Scientist: How does a small helical binder cover a long stretch of hydrophobic and aromatic side chains with acidic residues along its edges? That is the problem posed by this WXG100 family type VII secretion target from Rhodococcus triatomae.

The target's sequence is: MRDNGGCEVGELNVSVDELIDASVSVENIANDIDGGVRAFAAEVDCLLSEWSGLSANQFEGSWVEWQDGASRVVEALRMSSGLLADGARSYASQDTATRENLGGIQGQL

The starting 90-residue minibinder is: SKKKARILKRLLRLQARFNRFLDRVLDDPDVDEEEIEAEEEEIEAEIDEIAEEEGEDVDDKLFRRFKKFFRKIFRDLKKVPRRVLRRLSQ

Computed backbone of the complex, before any changes:
Amino acid sequence: MRDNGGCEVGELNVSVDELIDASVSVENIANDIDGGVRAFAAEVDCLLSEWSGLSANQFEGSWVEWQDGASRVVEALRMSSGLLADGARSYASQDTATRENLGGIQGQL
Amino acid sequence: SKKKARILKRLLRLQARFNRFLDRVLDDPDVDEEEIEAEEEEIEAEIDEIAEEEGEDVDDKLFRRFKKFFRKIFRDLKKVPRRVLRRLSQ
């Protein structure tokens, strides 16, 4: 029974706090990658300017593809961070509704 | 110079491999931490090979920066909570 429950409701075993922590972590990872990509791109641009005979003609397409690939990863991670935050808010709203349904207990305070 | 151009070309080819791997990490739930670590090791080994074969007369700072960049990225990728993200992508 626990194994079936775990397989069936695995995401329900993830607390709102865990979803929030994951969302923040993914956003920080995305920002770290984005910053690292931009710093690295500046270094490659500097190198290409020193090797001017090569920079625009031979490598422009590959360099653009590298930047596009990294940007897609950052964008996907930021989207995932937002989905985790949305999931946390949905579970928190459900928990609030449950407490309100039991509000007779809480309201007697 | 011609040597610098060859080094840059090899590094850009390596970057294209890296971008294809990044797409897999986010799209393929079967990519695990061991596969991420294996890819990092292969990329760093290629950078070392380039430095030994081509870069004897070129500034070591370039190769160190590329290795530092890839180490940082792969470390960050291993931190991604893939189990939770996979469920959200359903």

Colleague: Every structure and binding effect here is computed by a predictive model, not measured. Mutations are always in the binder, and each variant is made from and compared with the reference, the best design so far.

Scientist: What do D76E in helix 3 and L85F in helix 4 do?

Colleague: The pair is predicted to be neutral. Glutamate keeps the unfavorable negative charge near the target's D32, while phenylalanine trades the target's S80 and L84 for its L77 in a shifted pose. The start remains the reference.

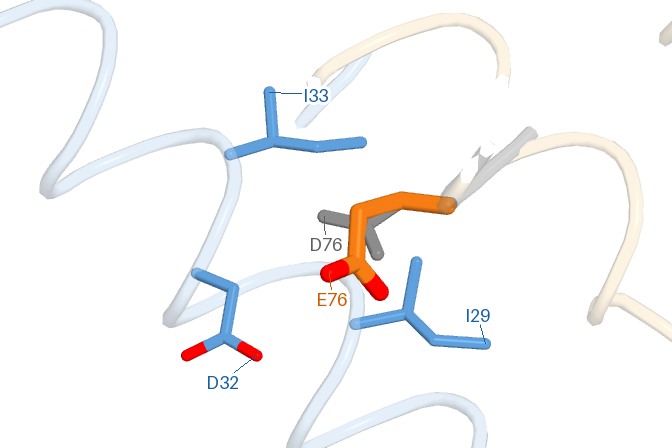
D76E beside the target's I29, D32 and I33, with the old side chain gray, the new one orange and target residues blue. Only one of the repeated predictions is pictured each time, with dashes for its possible hydrogen bonds; the discussion ignores those that don't recur across predictions.

Scientist: And K4W in helix 1, F66I in helix 3 and V80E in a loop?

Colleague: They are predicted to be strongly deleterious, and no reliable complex emerges. The original residues touch the target's W51, F40, and I29 and L77, respectively. Losing the ring at 66 or adding charge at 80 could each spoil hydrophobic packing.

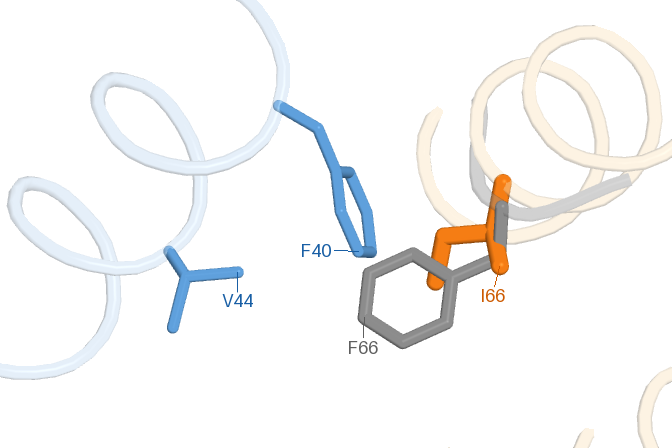
F66I overlaid on the reference pose, near the target's F40 and V44.

Scientist: What about K4R and K9R, both in helix 1?

Colleague: These are predicted to be beneficial, giving a new reference. Arginine 4 lies against the target's W51 as lysine did, and position 9 lets go of the target's F59. The contacts don't explain the gain.

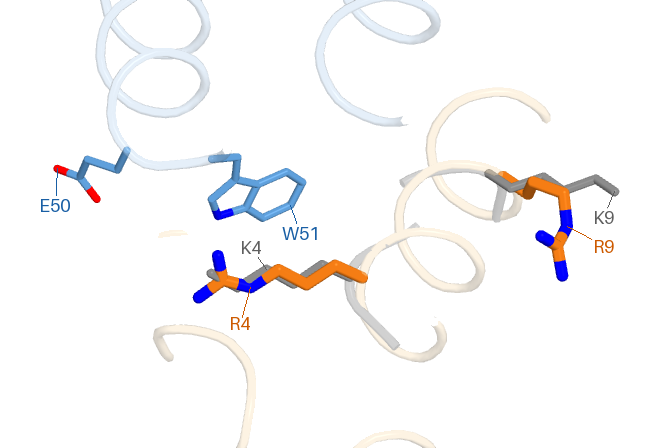
K4R and K9R with the target's E50 and W51, the old binder overlaid on the new pose.

Scientist: Suppose D76E comes with L85M and the loop mutation P81V.

Colleague: That set is predicted to be strongly deleterious, with no dependable pose. The reference's P81 rests on the target's V26, and its L85 on the target's S80 and L84. Proline's rigidity may help hold helix 4 in place.

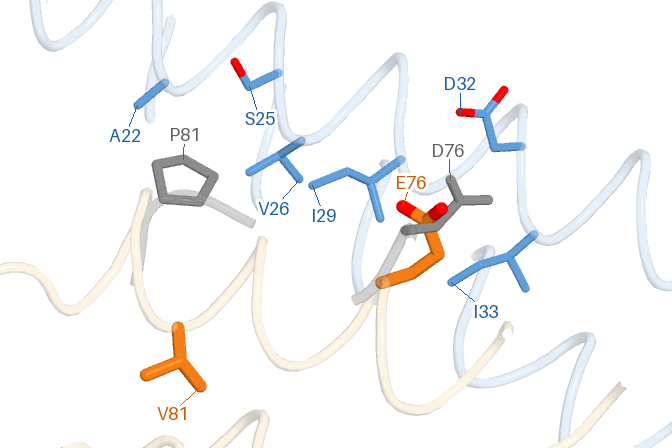
D76E and P81V near the target's A22, V26, I29, D32 and I33.

Scientist: How do L8I in helix 1 and L77A in helix 3 fare?

Colleague: They are predicted to be strongly deleterious, leaving the binding mode uncertain. The binder's L8 contacts the target's W51 and F59. Its L77 only grazes the target's I33, so it may mainly support the binder's own fold.

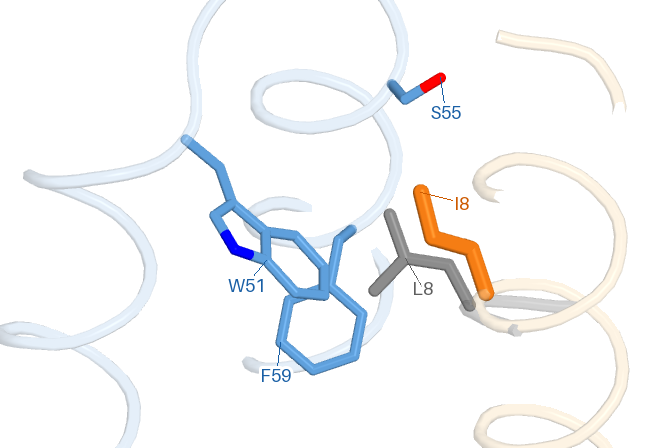
L8I overlaid on the reference pose, beside the target's W51, S55 and F59.

Scientist: And R4M and A5H in helix 1, with P81L?

Colleague: The combination is predicted to be deleterious, and its placement is unreliable. It replaces the arginine on the target's W51, an alanine with no stable partner, and the proline on the target's V26. Proline loss recurs, but isn't isolated.

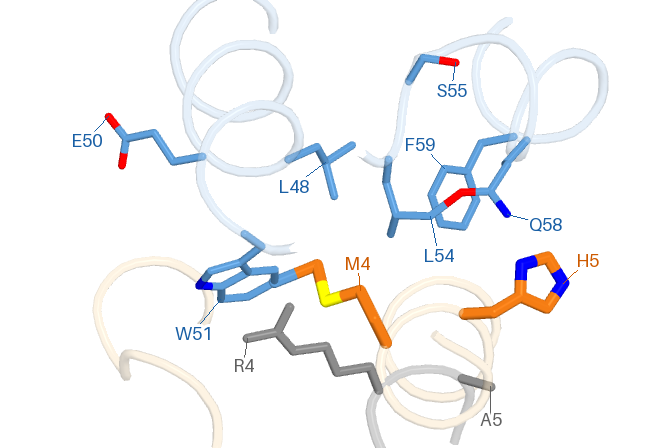
R4M and A5H near the target's E50, W51, L54 and F59.

Scientist: What happens with A5T and, in helix 3, R65H?

Colleague: They are predicted to be deleterious. In a shifted pose, threonine reaches the target's W51 and the binder's R4 leaves it. Histidine gives up arginine's salt bridge to the target's E43 and merely brushes its A39, plausibly too little in exchange.

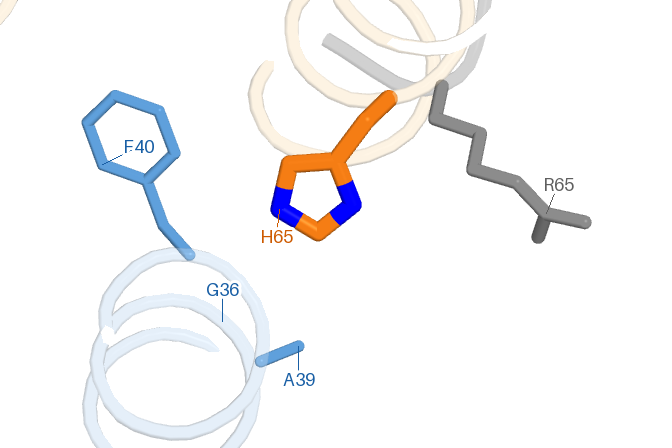
R65H near the target's G36, A39 and F40, the old binder overlaid on the new pose.

Scientist: Take K79Q in helix 3 and L88K in helix 4.

Colleague: These are predicted to be strongly deleterious, without a trustworthy pose. The binder's K79 leans on the target's I29, and its L88 on the target's L19 and L84. A charge between those leucines is probably costly.

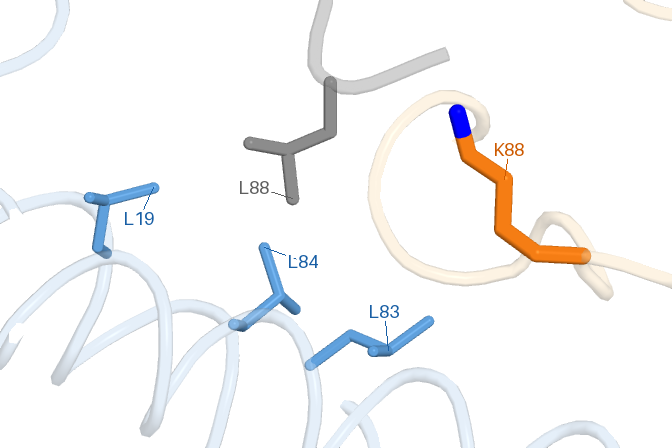
L88K overlaid on the reference pose, among the target's L19, L83 and L84.

Scientist: What about L88I alongside L77H?

Colleague: This too is predicted to be strongly deleterious, and no clear pose forms. Isoleucine is hydrophobic but branches nearer the backbone, so it may fit the target's L19 and L84 poorly. Alternatively, a polar histidine at 77 may disturb the binder's fold.

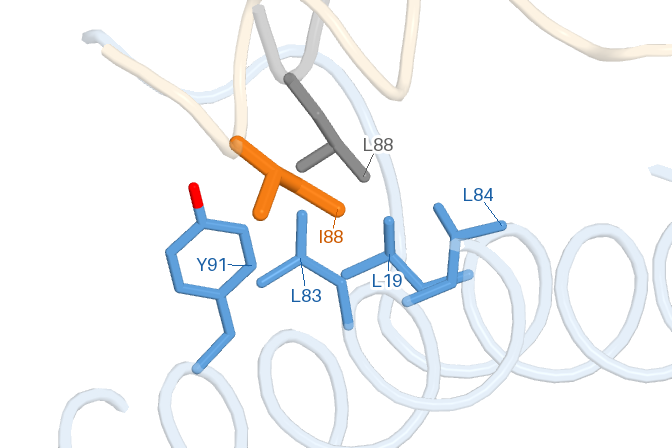
L88I beside the target's L19, L83, L84 and Y91.

Scientist: How about R4F and L8A, with K72W in helix 3?

Colleague: The trio is predicted to be beneficial and becomes the reference. The pose shifts, with phenylalanine on the target's W51 and alanine keeping only the target's F59. Tryptophan covers the target's D32, I33 and G36, where lysine made just glancing contact. Glycine's lack of a side chain may leave room for the broad ring.

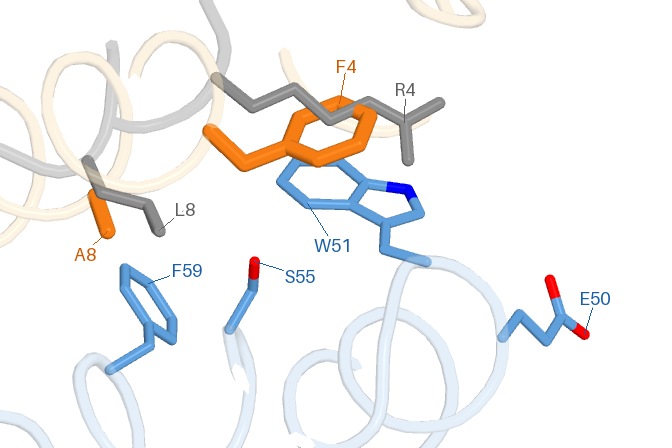
L8A and R4F near the target's E50, W51, S55 and F59.

Scientist: And L26W in helix 1 with F66L?

Colleague: They are predicted to be strongly deleterious, with no convincing complex. The binder's L26 skims the target's A76 and L77, where tryptophan might not fit. Leucine at 66 removes a ring that meets the target's F40 and W63.

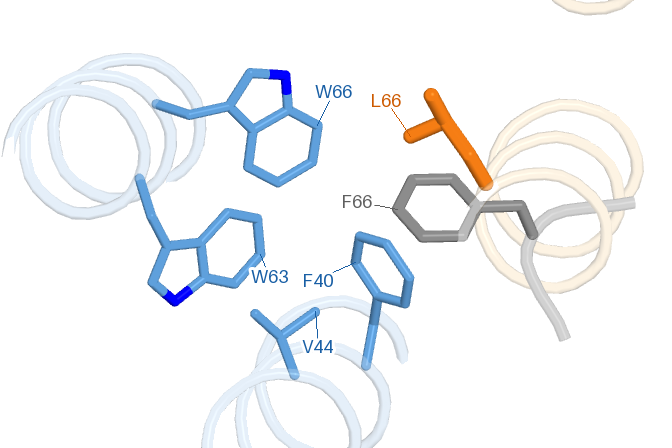
F66L beside the target's F40, V44, W63 and W66.

Scientist: What does F66Y do with K79F and, in helix 4, R83V?

Colleague: That variant is predicted to be strongly deleterious. The pose moves, and tyrosine keeps the target's F40 but loses its W63, perhaps because the hydroxyl suits this nonpolar patch badly. Position 79 leaves the target's I29, and 83 still has no stable partner.

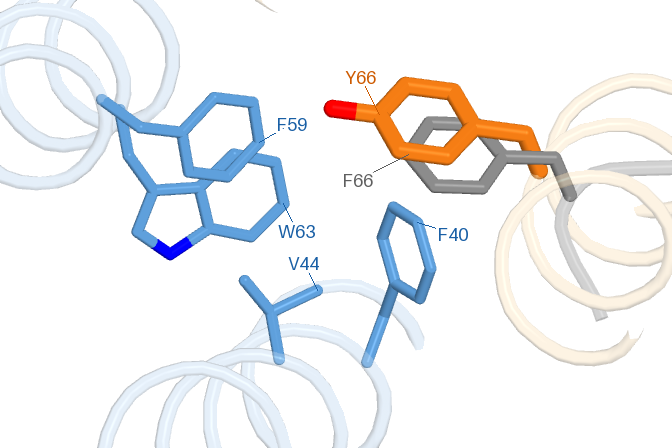
F66Y near the target's F40, V44, F59 and W63.

Scientist: Suppose W72K restores the lysine, together with R87S in helix 4.

Colleague: These are predicted to be beneficial, and the reference takes both. Lysine exchanges the ring's packing for a salt bridge to the target's D32. Position 87 moves from the target's L12 to its V14, and the binder's S1 gains a backbone hydrogen bond to the target's Q58. Neither mutation can be credited alone.

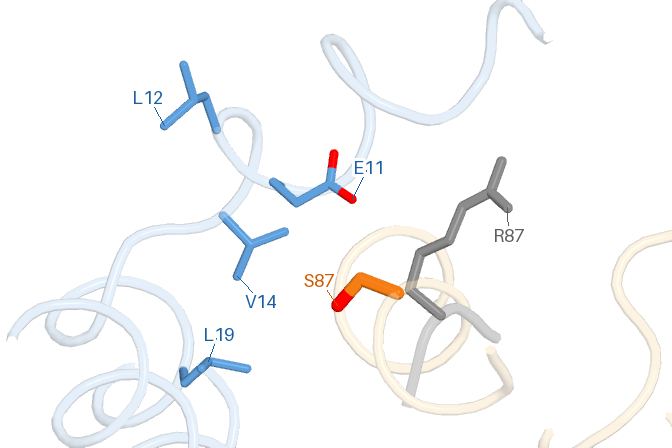
R87S near the target's E11, L12, V14 and L19.

Scientist: What about A8L, L12Y and N19F, all in helix 1?

Colleague: They are predicted to be strongly deleterious. Positions 8 and 12 keep their partners, but phenylalanine swaps asparagine's hydrogen bond to the backbone of the target's G69 for packing on the target's I33, A70 and V73. The pose shifts and the binder's Q15 loses contacts, suggesting that the ring displaces the helix.

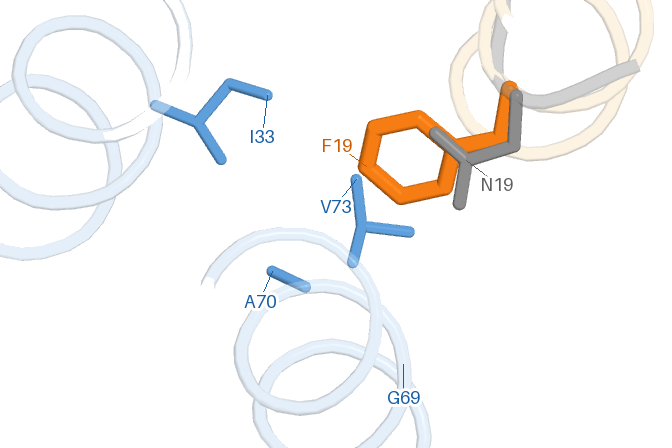
N19F near the target's I33, G69, A70 and V73, the old binder overlaid on the new pose.

Scientist: And L12Y and N19F with K72W?

Colleague: This set is predicted to be deleterious. Tryptophan regains its former contacts, but the hydrogen bond at 19 disappears again. In the altered pose, position 12 slides from the target's E65 and W66 to its S62.

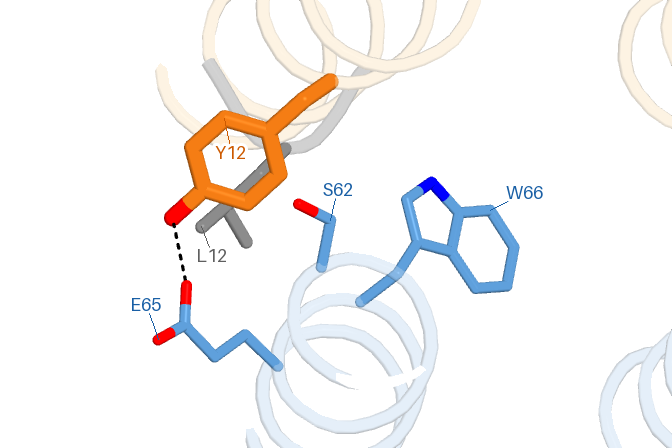
L12Y beside the target's S62, E65 and W66.

Scientist: How do A8G, L12I and F66L fare?

Colleague: They are predicted to be strongly deleterious. Glycine, which tends to weaken helices, loses the target's F59, and isoleucine loses the target's W66. Leucine retains the target's F40 but not its W63 or W66. Packing thus appears to thin across the aromatic patch.

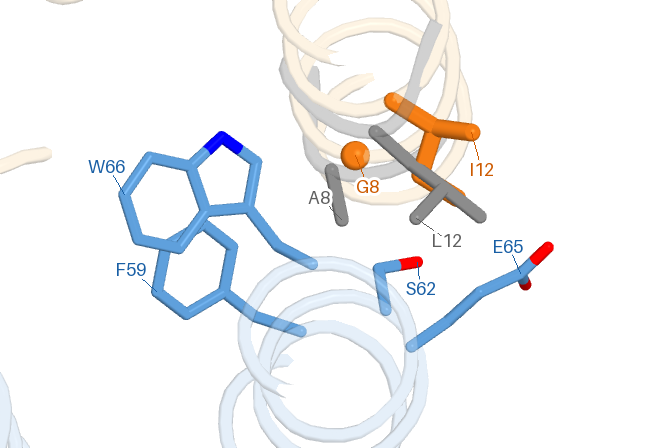
L12I and A8G near the target's F59, S62, E65 and W66.

Scientist: What about R65L with K72W?

Colleague: The pair is predicted to be beneficial and is carried forward. Salt bridges to the target's E43 and D32 both go. Leucine instead lies against the target's E43 and V44, and tryptophan covers its D32, I33 and G36. Buried surface may outweigh ion pairs here, so charge loss alone is unlikely to explain the R65H variant.

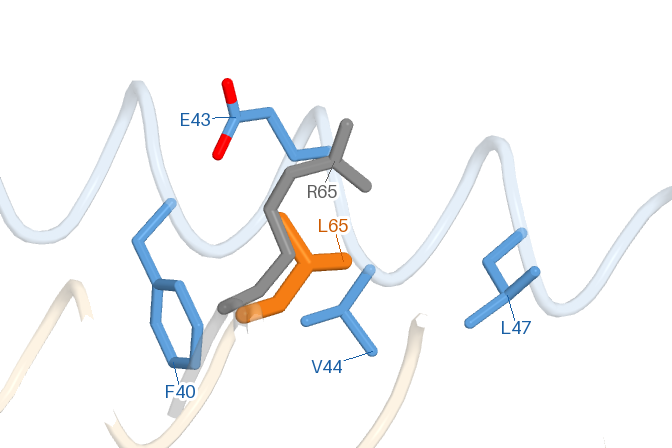
R65L beside the target's F40, E43, V44 and L47.

Scientist: And R9Y, L12Y and D27K in helix 1?

Colleague: They are predicted to be beneficial, making this the reference. Tyrosine 12 keeps the target's E65 but loses its W66, position 9 still just brushes the target's S62, and 27 has no stable partner. Contacts don't explain the improvement, but it makes N19F the likelier culprit in the earlier L12Y variants.

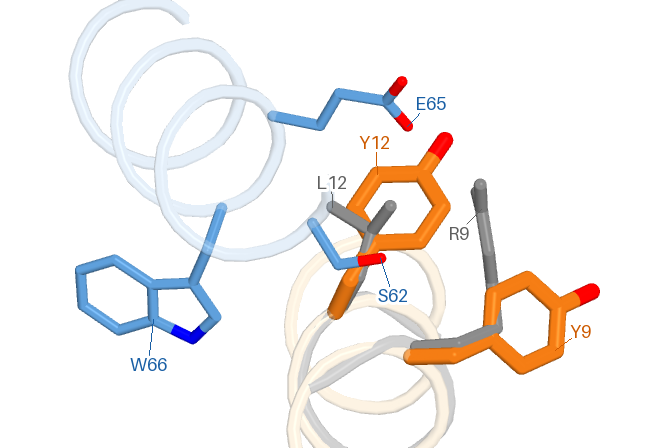
L12Y and R9Y near the target's S62, E65 and W66.

Scientist: What do L26Y and L88D do?

Colleague: They are predicted to be strongly deleterious, with no credible pose. Tyrosine may crowd the target's A76, which leucine touches. Aspartate puts a charge where leucine nestles among the target's L19, L83 and L84, probably an expensive burial.

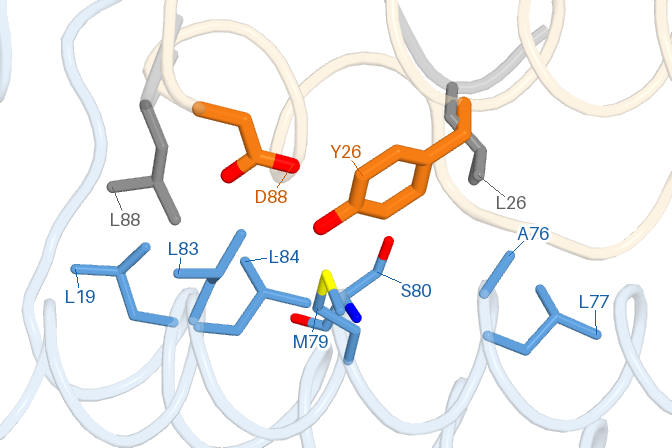
L88D and L26Y overlaid on the reference pose, near the target's L19, A76, L83 and L84.

Scientist: Which design comes out best overall?

Colleague: The current reference, which is predicted to bind far better than the start, with a confidently modelled interface. It carries K4F, L8A, K9Y, L12Y, D27K, R65L, K72W and R87S.

Its sequence is: SKKFARIAYRLYRLQARFNRFLDRVLKDPDVDEEEIEAEEEEIEAEIDEIAEEEGEDVDDKLFRLFKKFFRWIFRDLKKVPRRVLRSLSQ

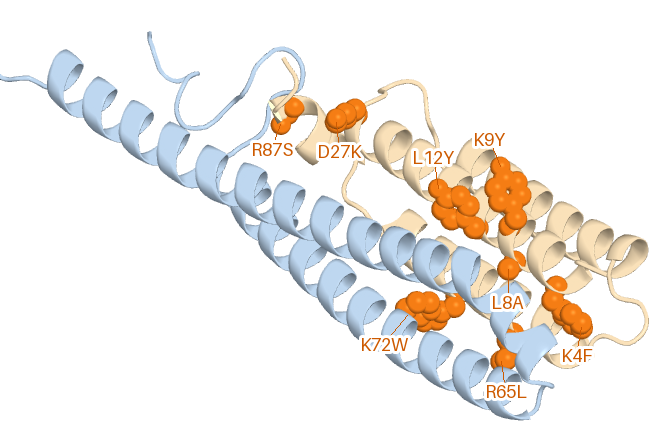
The final complex, with the target pale blue, the binder pale orange and side chains that differ from the start as orange spheres.

Scientist: So what does this target want from a binder?

Colleague: The predictions favor hydrophobic coverage along the whole site. In helix 1, binder F4 meets the target's W51, a small A8 meets its F59, and polar Q15 and N19 hydrogen bond to its W66 and G69. In helix 3, binder L62 and L65 cover the stretch from the target's E43 to W51, while F66 and F69 engage the aromatic patch around its F40 and W66. Binder W72 spans the target's I33 and G36, though lysine also serves. Farther along, binder P81 rests on the target's V26, and L88 fits its leucine cluster.

The predictions disfavor replacing the binder's F66, L77, P81 or L88, especially with a charge at 88, and putting rings at 19 or 26. Since the mutations always come in groups, each of these preferences remains an inference.